# Notebook: a nanobody against a bacterial nucleotidyltransferase domain

## The starting design and how it sits

The target is a nucleotidyltransferase domain-containing protein from Bacteria, and the binder is a nanobody. Structures and binding outcomes alike are computed from predicted complexes; none has been measured.

Target sequence: MPELQVEPKDLRIIQRILRTLVPGMEVWAFGSRVHGENLKPFSDLDLVVISPVPLPCLQMLDLKEAFTESDLPFKVDLLDWSTLGESFRKKIAQSYLVVQLS

Starting binder sequence: QVKLEESGGGSVQTGGSLRLTCAASGRTSSIKQMGWFRQAPGKEREFVSGIVVKRGYKGYADSVKGRFTISRDNAKNTVDLQMNSLKPEDTAIYYCAAAKRKQLSDDESEYDYWGQGTQVTVSS

Residues are numbered sequentially along each chain. In the starting model, the nanobody uses CDR2, CDR3 and two framework residues. The target offers a mixed surface: acidic Glu7, Asp10 and Asp71, basic Lys9, Lys40 and Lys75, and a greasy stretch with Pro41, Phe42, Pro73 and Phe74.

Binder Arg55 forms salt bridges with target Glu7 and Asp10, hydrogen-bonds to the backbone of Asp71, and packs on Lys9 and Pro73. Binder Tyr57 lies on Pro41 and Pro73 and hydrogen-bonds to the backbone of Pro41. In CDR3, Lys102 pairs with Asp71 and hydrogen-bonds to the backbone of Glu69, Gln103 reaches the backbones of Thr68 and Leu72 while packing on Pro73, Phe74 and Lys75, and Glu110 pairs with Lys75. At the framework edge, Phe47 packs on Phe42 and Asp62 pairs with Lys40. Arg101 sits near Lys75, a like charge.

## CDR3 against target Phe42

The first candidate carries L104M and D106P. Leu104 packs on target Phe42 and shares a backbone-to-backbone hydrogen bond with Pro73; Asp106 also rests on Phe42. The pair is predicted to be beneficial, and both substitutions enter the reference. Met104 and Pro106 keep the old contacts, while Arg55 loses its packing on Lys9. A likely reason is that an uncharged residue suits aromatic Phe42 better than aspartate does, though the two changes are not separated.

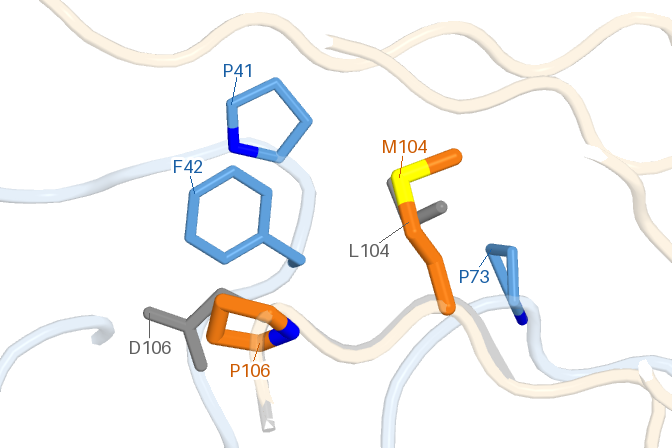
L104M and D106P near target Pro41, Phe42 and Pro73, with old side chains gray, new ones orange and target residues blue. Throughout, dashed lines are the polar contacts of just the one model drawn; the text counts only contacts that most of the models share.

The next candidate combines Y57F, K58Y and P106Q. Tyr57 has its packing and hydrogen bond at Pro41, Lys58 only grazes Pro41, and Pro106 packs on Phe42. This candidate ranks lower, and the reference stands. Phe57 keeps the packing and adds Phe42, but without a hydroxyl it cannot make the hydrogen bond. Tyr58 has no steady contact, Gln106 still touches Phe42, and Arg55 loses its salt bridge with Glu7. The lost polar contacts plausibly outweigh the extra packing.

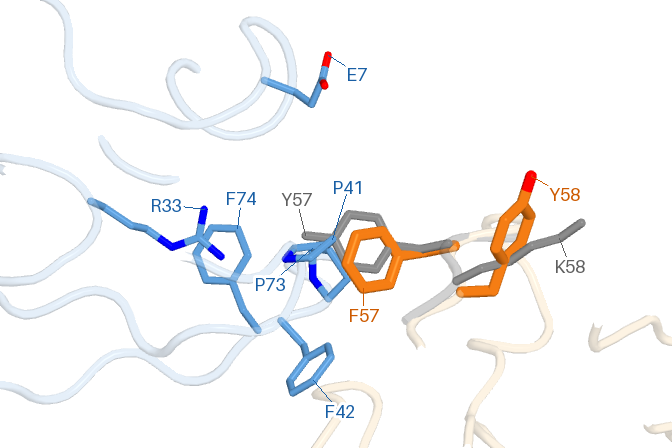
Y57F and K58Y, with target Pro41, Phe42 and Pro73 among the residues drawn.

G59T and M104L come next. Gly59 lies at the fringe of Pro41 and Phe42; Met104 holds its packing on Phe42 and its backbone bond to Pro73. Together they are computed to be strongly unfavorable and are dropped. The model no longer places the binder reliably, so new contacts cannot be read. Since leucine occupied position 104 in the starting design, the added bulk at Gly59 is the likelier problem, but the pair leaves this open.

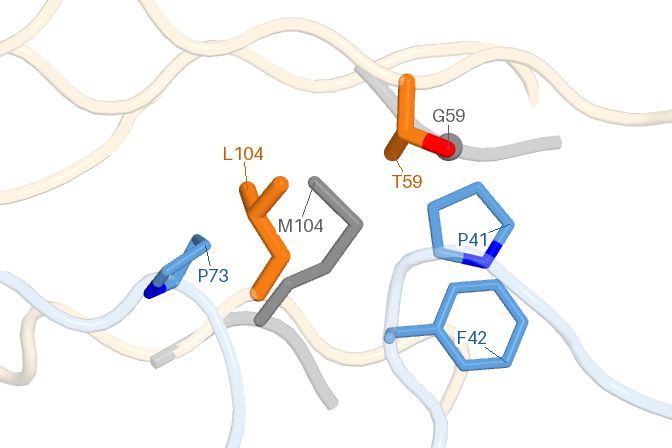
M104L and G59T beside target Pro41, Phe42 and Pro73.

## The CDR2 loop

Here V53L, G56D and E108A are made together; none of the three original residues has a steady target contact. The candidate ranks higher, and all three substitutions are carried forward. The new residues do not touch the target either. Instead, neighboring Val52 now packs on Pro73, and Arg55 regains its packing on Lys9. The effect may be indirect, through the shape of the loops, but the contacts do not settle it.

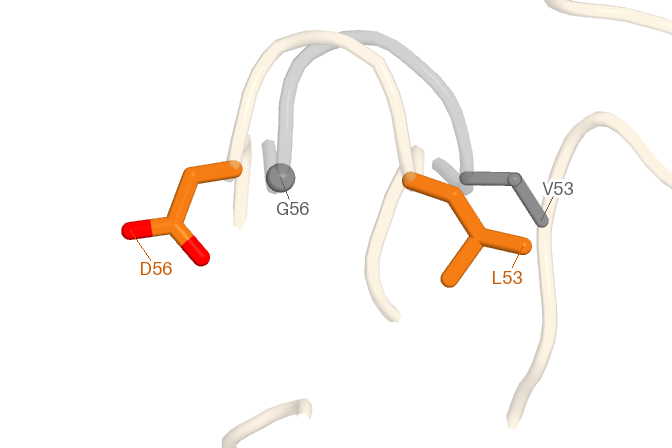
V53L, G56D and E108A, with no target residue close enough to be drawn.

Two lysines change in K54S and K58I. In the reference, Lys54 forms a salt bridge with target Asp71, and Lys58 barely reaches Pro41. The result is predicted to be neutral, and the reference is kept. Ser54 touches nothing steadily, Ile58 still only brushes Pro41, and Lys102 gives up its hydrogen bond to the backbone of Glu69. Why these losses cost so little is not clear from the contacts.

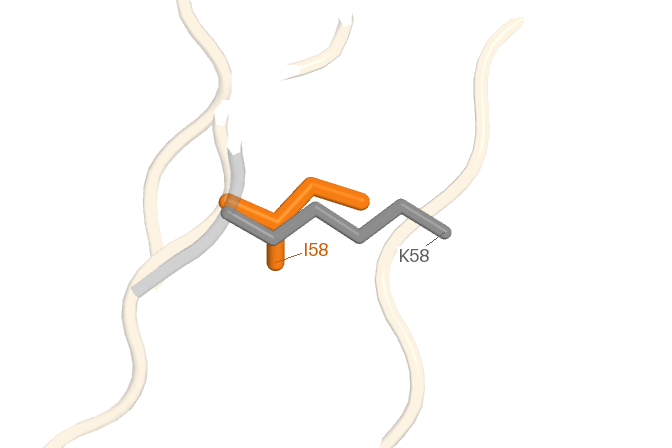
K58I in CDR2, with no target residue close enough to be drawn.

## Lys102 and Gln103 in CDR3

K102I and Q103P replace two polar residues: Lys102, paired with Asp71 and bonded to the backbone of Glu69, and Gln103, bonded to the backbones of Thr68 and Leu72 and packed on Pro73, Phe74 and Lys75. The pair is predicted to destabilize the complex severely, so neither is kept. No dependable placement remains. Neither isoleucine nor proline has a side chain that can replace those polar contacts, which probably explains much of the loss.

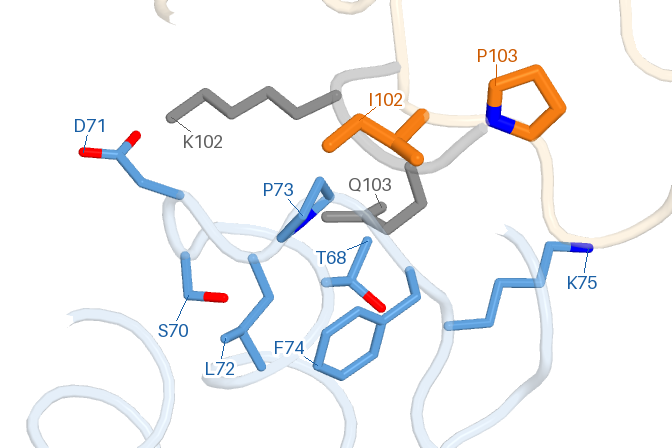
Q103P and K102I laid onto the earlier design's pose, near target Asp71, Leu72, Pro73 and Phe74.

## Arg55 and its partners

R55Y and Y57E alter two central CDR2 residues: Arg55, with its Glu7 and Asp10 salt bridges, and Tyr57, with its Pro41 contacts. This candidate is computed to be highly unfavorable, and the reference remains. Its binding arrangement cannot be read with any assurance. Tyrosine lacks the positive charge that answers the two target acids, a probable part of the failure.

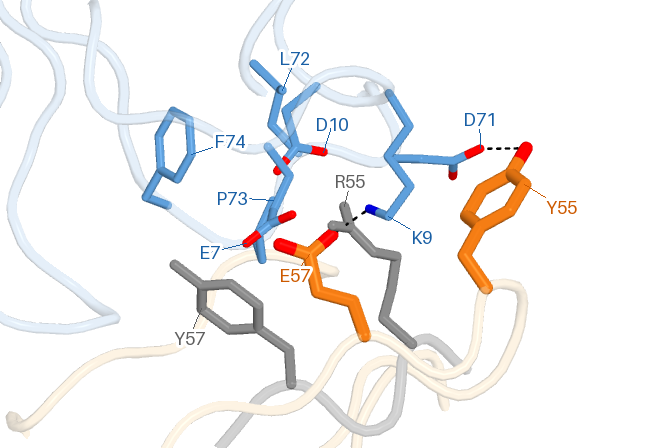
R55Y and Y57E, with target Glu7, Asp10, Asp71 and Pro73 among the residues drawn.

K54A, R55P and K102S remove three positive charges at once. Lys54 and Lys102 both pair with Asp71, and Arg55 pairs with Glu7 and Asp10. The trio is expected to hurt badly and is not adopted. The predicted complex loses its definition, in keeping with an acidic patch left without basic partners.

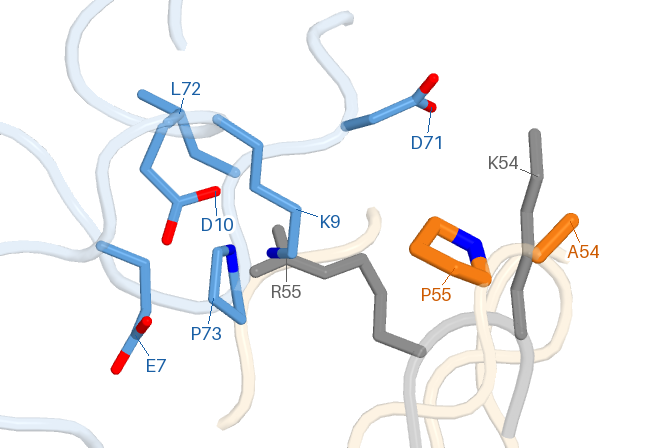
R55P and K54A near target Glu7, Asp10, Asp71 and Pro73.

Another candidate joins R55L, Y57A and P106D. The residues replaced are the arginine facing the acids, the tyrosine on Pro41 and Pro73, and the proline on Phe42. It ranks far lower and is set aside, with no trustworthy set of contacts. Leucine cannot form salt bridges and alanine offers little surface for packing; how much each substitution contributes is unknown.

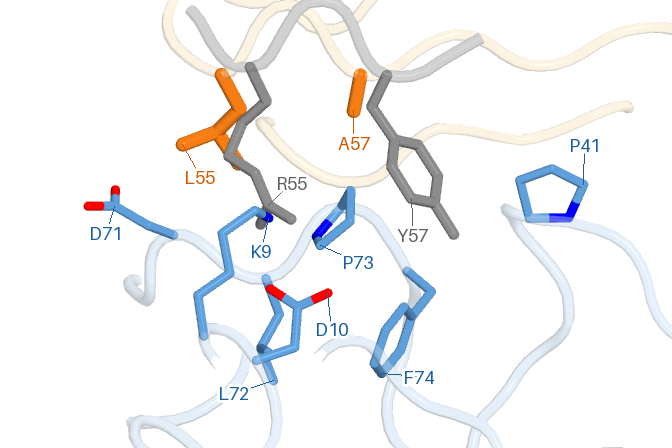
R55L and Y57A, with target Asp10, Pro41, Asp71 and Pro73 among the residues drawn.

R55N and Q103N shorten two polar side chains, the first spanning Glu7, Asp10 and Asp71, the second reaching Thr68 and Leu72. The outcome is predicted to be strongly deleterious; the reference is unchanged. The site is no longer modelled dependably. Asparagine is polar but uncharged and shorter than either original, so reach and charge may both matter.

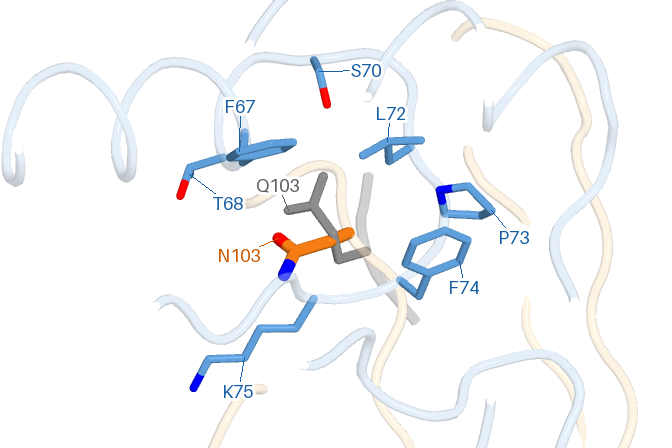
Q103N near target Thr68, Leu72, Pro73, Phe74 and Lys75.

With R55A and Y57K, the acid-facing arginine becomes small and the proline-packing tyrosine becomes charged. This is computed to be very unfavorable, and both substitutions are discarded. The contacts cannot be traced. The lysine at 57 does not make up for the lost arginine, which suggests that a positive charge must be in the right place.

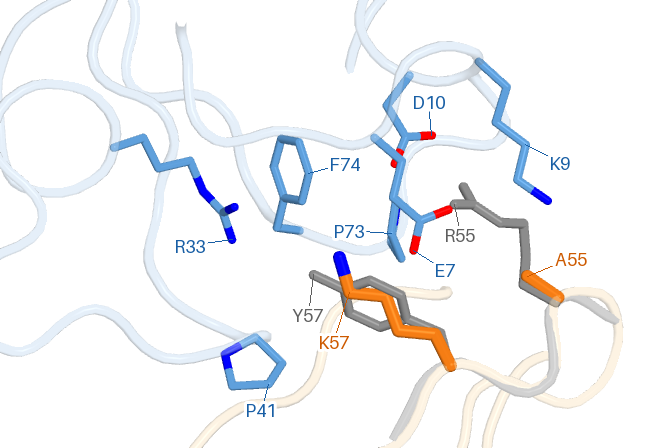
Y57K and R55A laid onto the earlier design's pose, with target Glu7, Asp10, Pro41 and Pro73 among the residues drawn.

R55W, K102H and E110R are tried together. Besides Arg55 and Lys102, this changes Glu110, which forms a salt bridge with target Lys75. The combination is expected to hurt greatly, and the reference holds. Once more the predicted placement is unreliable. Tryptophan has size but no charge for Glu7 and Asp10, and Arg110 would bring a like charge toward Lys75.

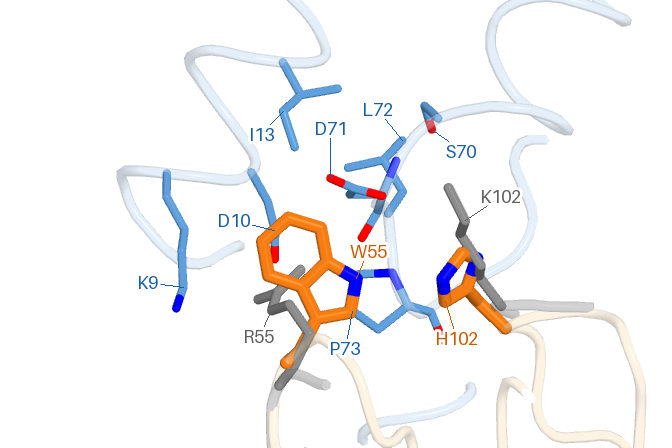
R55W and K102H laid onto the earlier design's pose, with target Asp10, Asp71 and Pro73 among the residues drawn.

## CDR1 and the edge of CDR3

Q33A and S105T change two residues with no steady target contact. The candidate is predicted to be neutral, and the reference stays as it is. Ala33 remains clear of the target, while Thr105 now packs on Lys75. That small contact at the edge seems to add little.

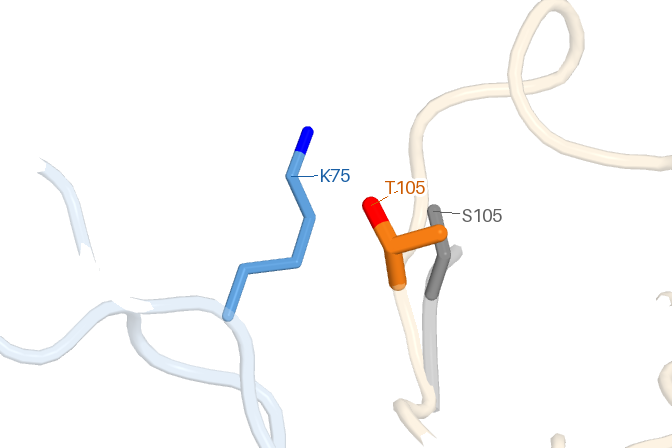
S105T beside target Lys75.

## Tyr57 and Pro106 together

Y57L and P106V put aliphatic side chains where Tyr57 packs and hydrogen-bonds at Pro41 and where Pro106 rests on Phe42. The pair is predicted to destabilize the complex strongly and is rejected. Leu57 keeps its packing on Pro41 and Pro73, and Val106 still meets Phe42, but the hydrogen bond at 57 is gone and framework Phe47 loses Phe42. Packing alone does not appear to replace what tyrosine provides.

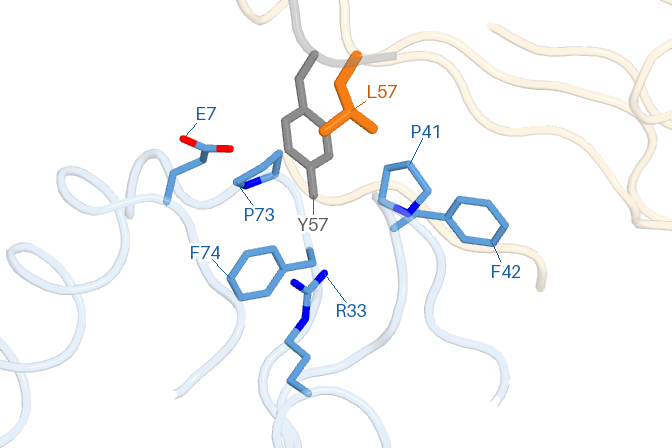
Y57L, with target Pro41, Phe42 and Pro73 among the residues drawn.

## The CDR2 tip at target Asp71

K54F returns to the lysine paired with Asp71, and K58I again replaces the lysine grazing Pro41. The candidate is predicted to stabilize the complex, and both substitutions join the reference. Phe54 packs on Asp71 in place of the salt bridge; Ile58 still barely meets Pro41. Because K54S with the same K58I came out neutral, the advantage points to phenylalanine over serine at 54, perhaps through its larger packing surface.

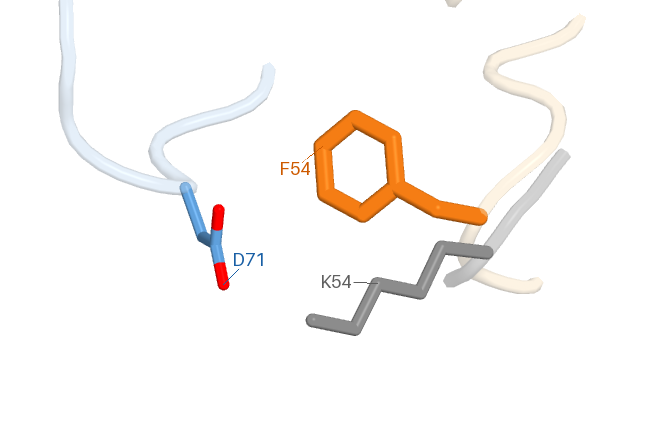
K54F beside target Asp71.

R55L and R101K follow. Arg55 still holds Glu7, Asp10 and the backbone of Asp71, and packs on Pro73; Arg101 sits near like-charged Lys75. This ranks lower, and neither is kept. Leu55 retains only the Pro73 packing, and Lys101 has no steady contact. The missing salt bridges are the likeliest cost, though the substitutions are not separated.

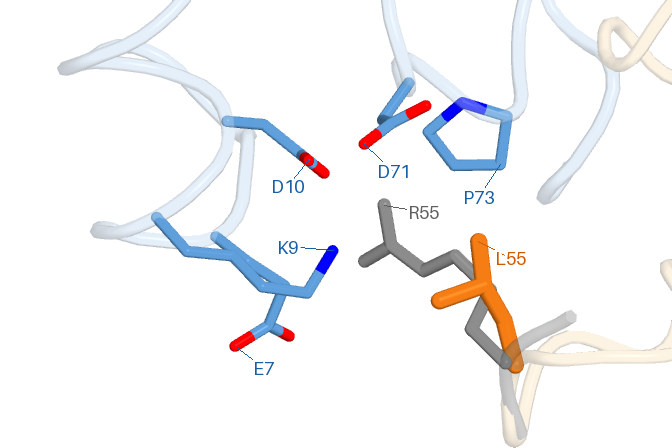
R55L near target Glu7, Lys9, Asp10, Asp71 and Pro73.

F54I and R55Y alter the neighbors at the tip, Phe54 on Asp71 and Arg55 among its acidic partners. The pair is computed to be sharply unfavorable, leaving the reference intact. Ile54 scarcely meets Asp71. Tyr55 packs on Lys9 and Pro73 and keeps a hydrogen bond to the backbone of Asp71, but has no salt bridges, and Lys102 loses its bond to the backbone of Glu69. The missing charge at 55 is a plausible cause.

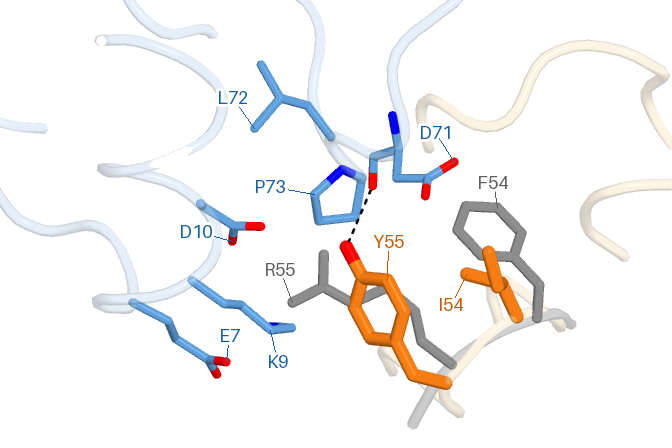
R55Y and F54I, with target Glu7, Asp10, Asp71 and Pro73 among the residues drawn.

## The best design

The reference now stands as the best overall, carrying L104M, D106P, V53L, G56D, E108A, K54F and K58I. It is predicted to be far more favorable than the starting design.

Final binder sequence: QVKLEESGGGSVQTGGSLRLTCAASGRTSSIKQMGWFRQAPGKEREFVSGIVLFRDYIGYADSVKGRFTISRDNAKNTVDLQMNSLKPEDTAIYYCAAAKRKQMSPDASEYDYWGQGTQVTVSS

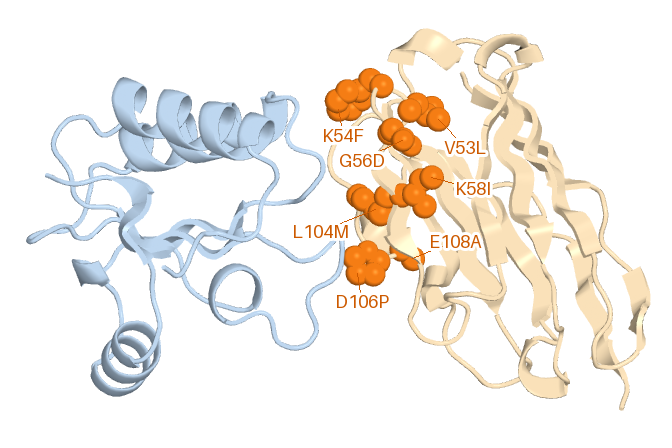
The whole final complex, with the target pale blue, the binder pale orange and the side chains that differ from the start shown as orange spheres.

## What this target wants from a binder

The predictions favor a long, positively charged side chain at binder position 55, facing target Glu7 and Asp10. Tyrosine, proline, leucine, asparagine, alanine and tryptophan all fare worse there, though always alongside other substitutions.

Position 57 favors tyrosine, which combines packing on Pro41 and Pro73 with a hydrogen bond. Phenylalanine and leucine keep the packing but lose the bond; glutamate, alanine and lysine do no better. These too were tested only in combinations.

At 102 and 103, lysine and glutamine look worth keeping for their polar contacts with the 68 to 72 stretch, and no combination that changes either one succeeds. Glu110 suits Lys75; reversing its charge is best avoided, on limited evidence.

Against Phe42, methionine at 104 and proline at 106 belong to the favored design, though their separate shares are unknown. At 54, a broad aromatic side chain over Asp71 is favored over serine. Threonine at 59 is a risk, as it appears only in a failed pair. Changes away from the contacts can still help, as the group at 53, 56 and 108 shows, but the model does not say which of them matters.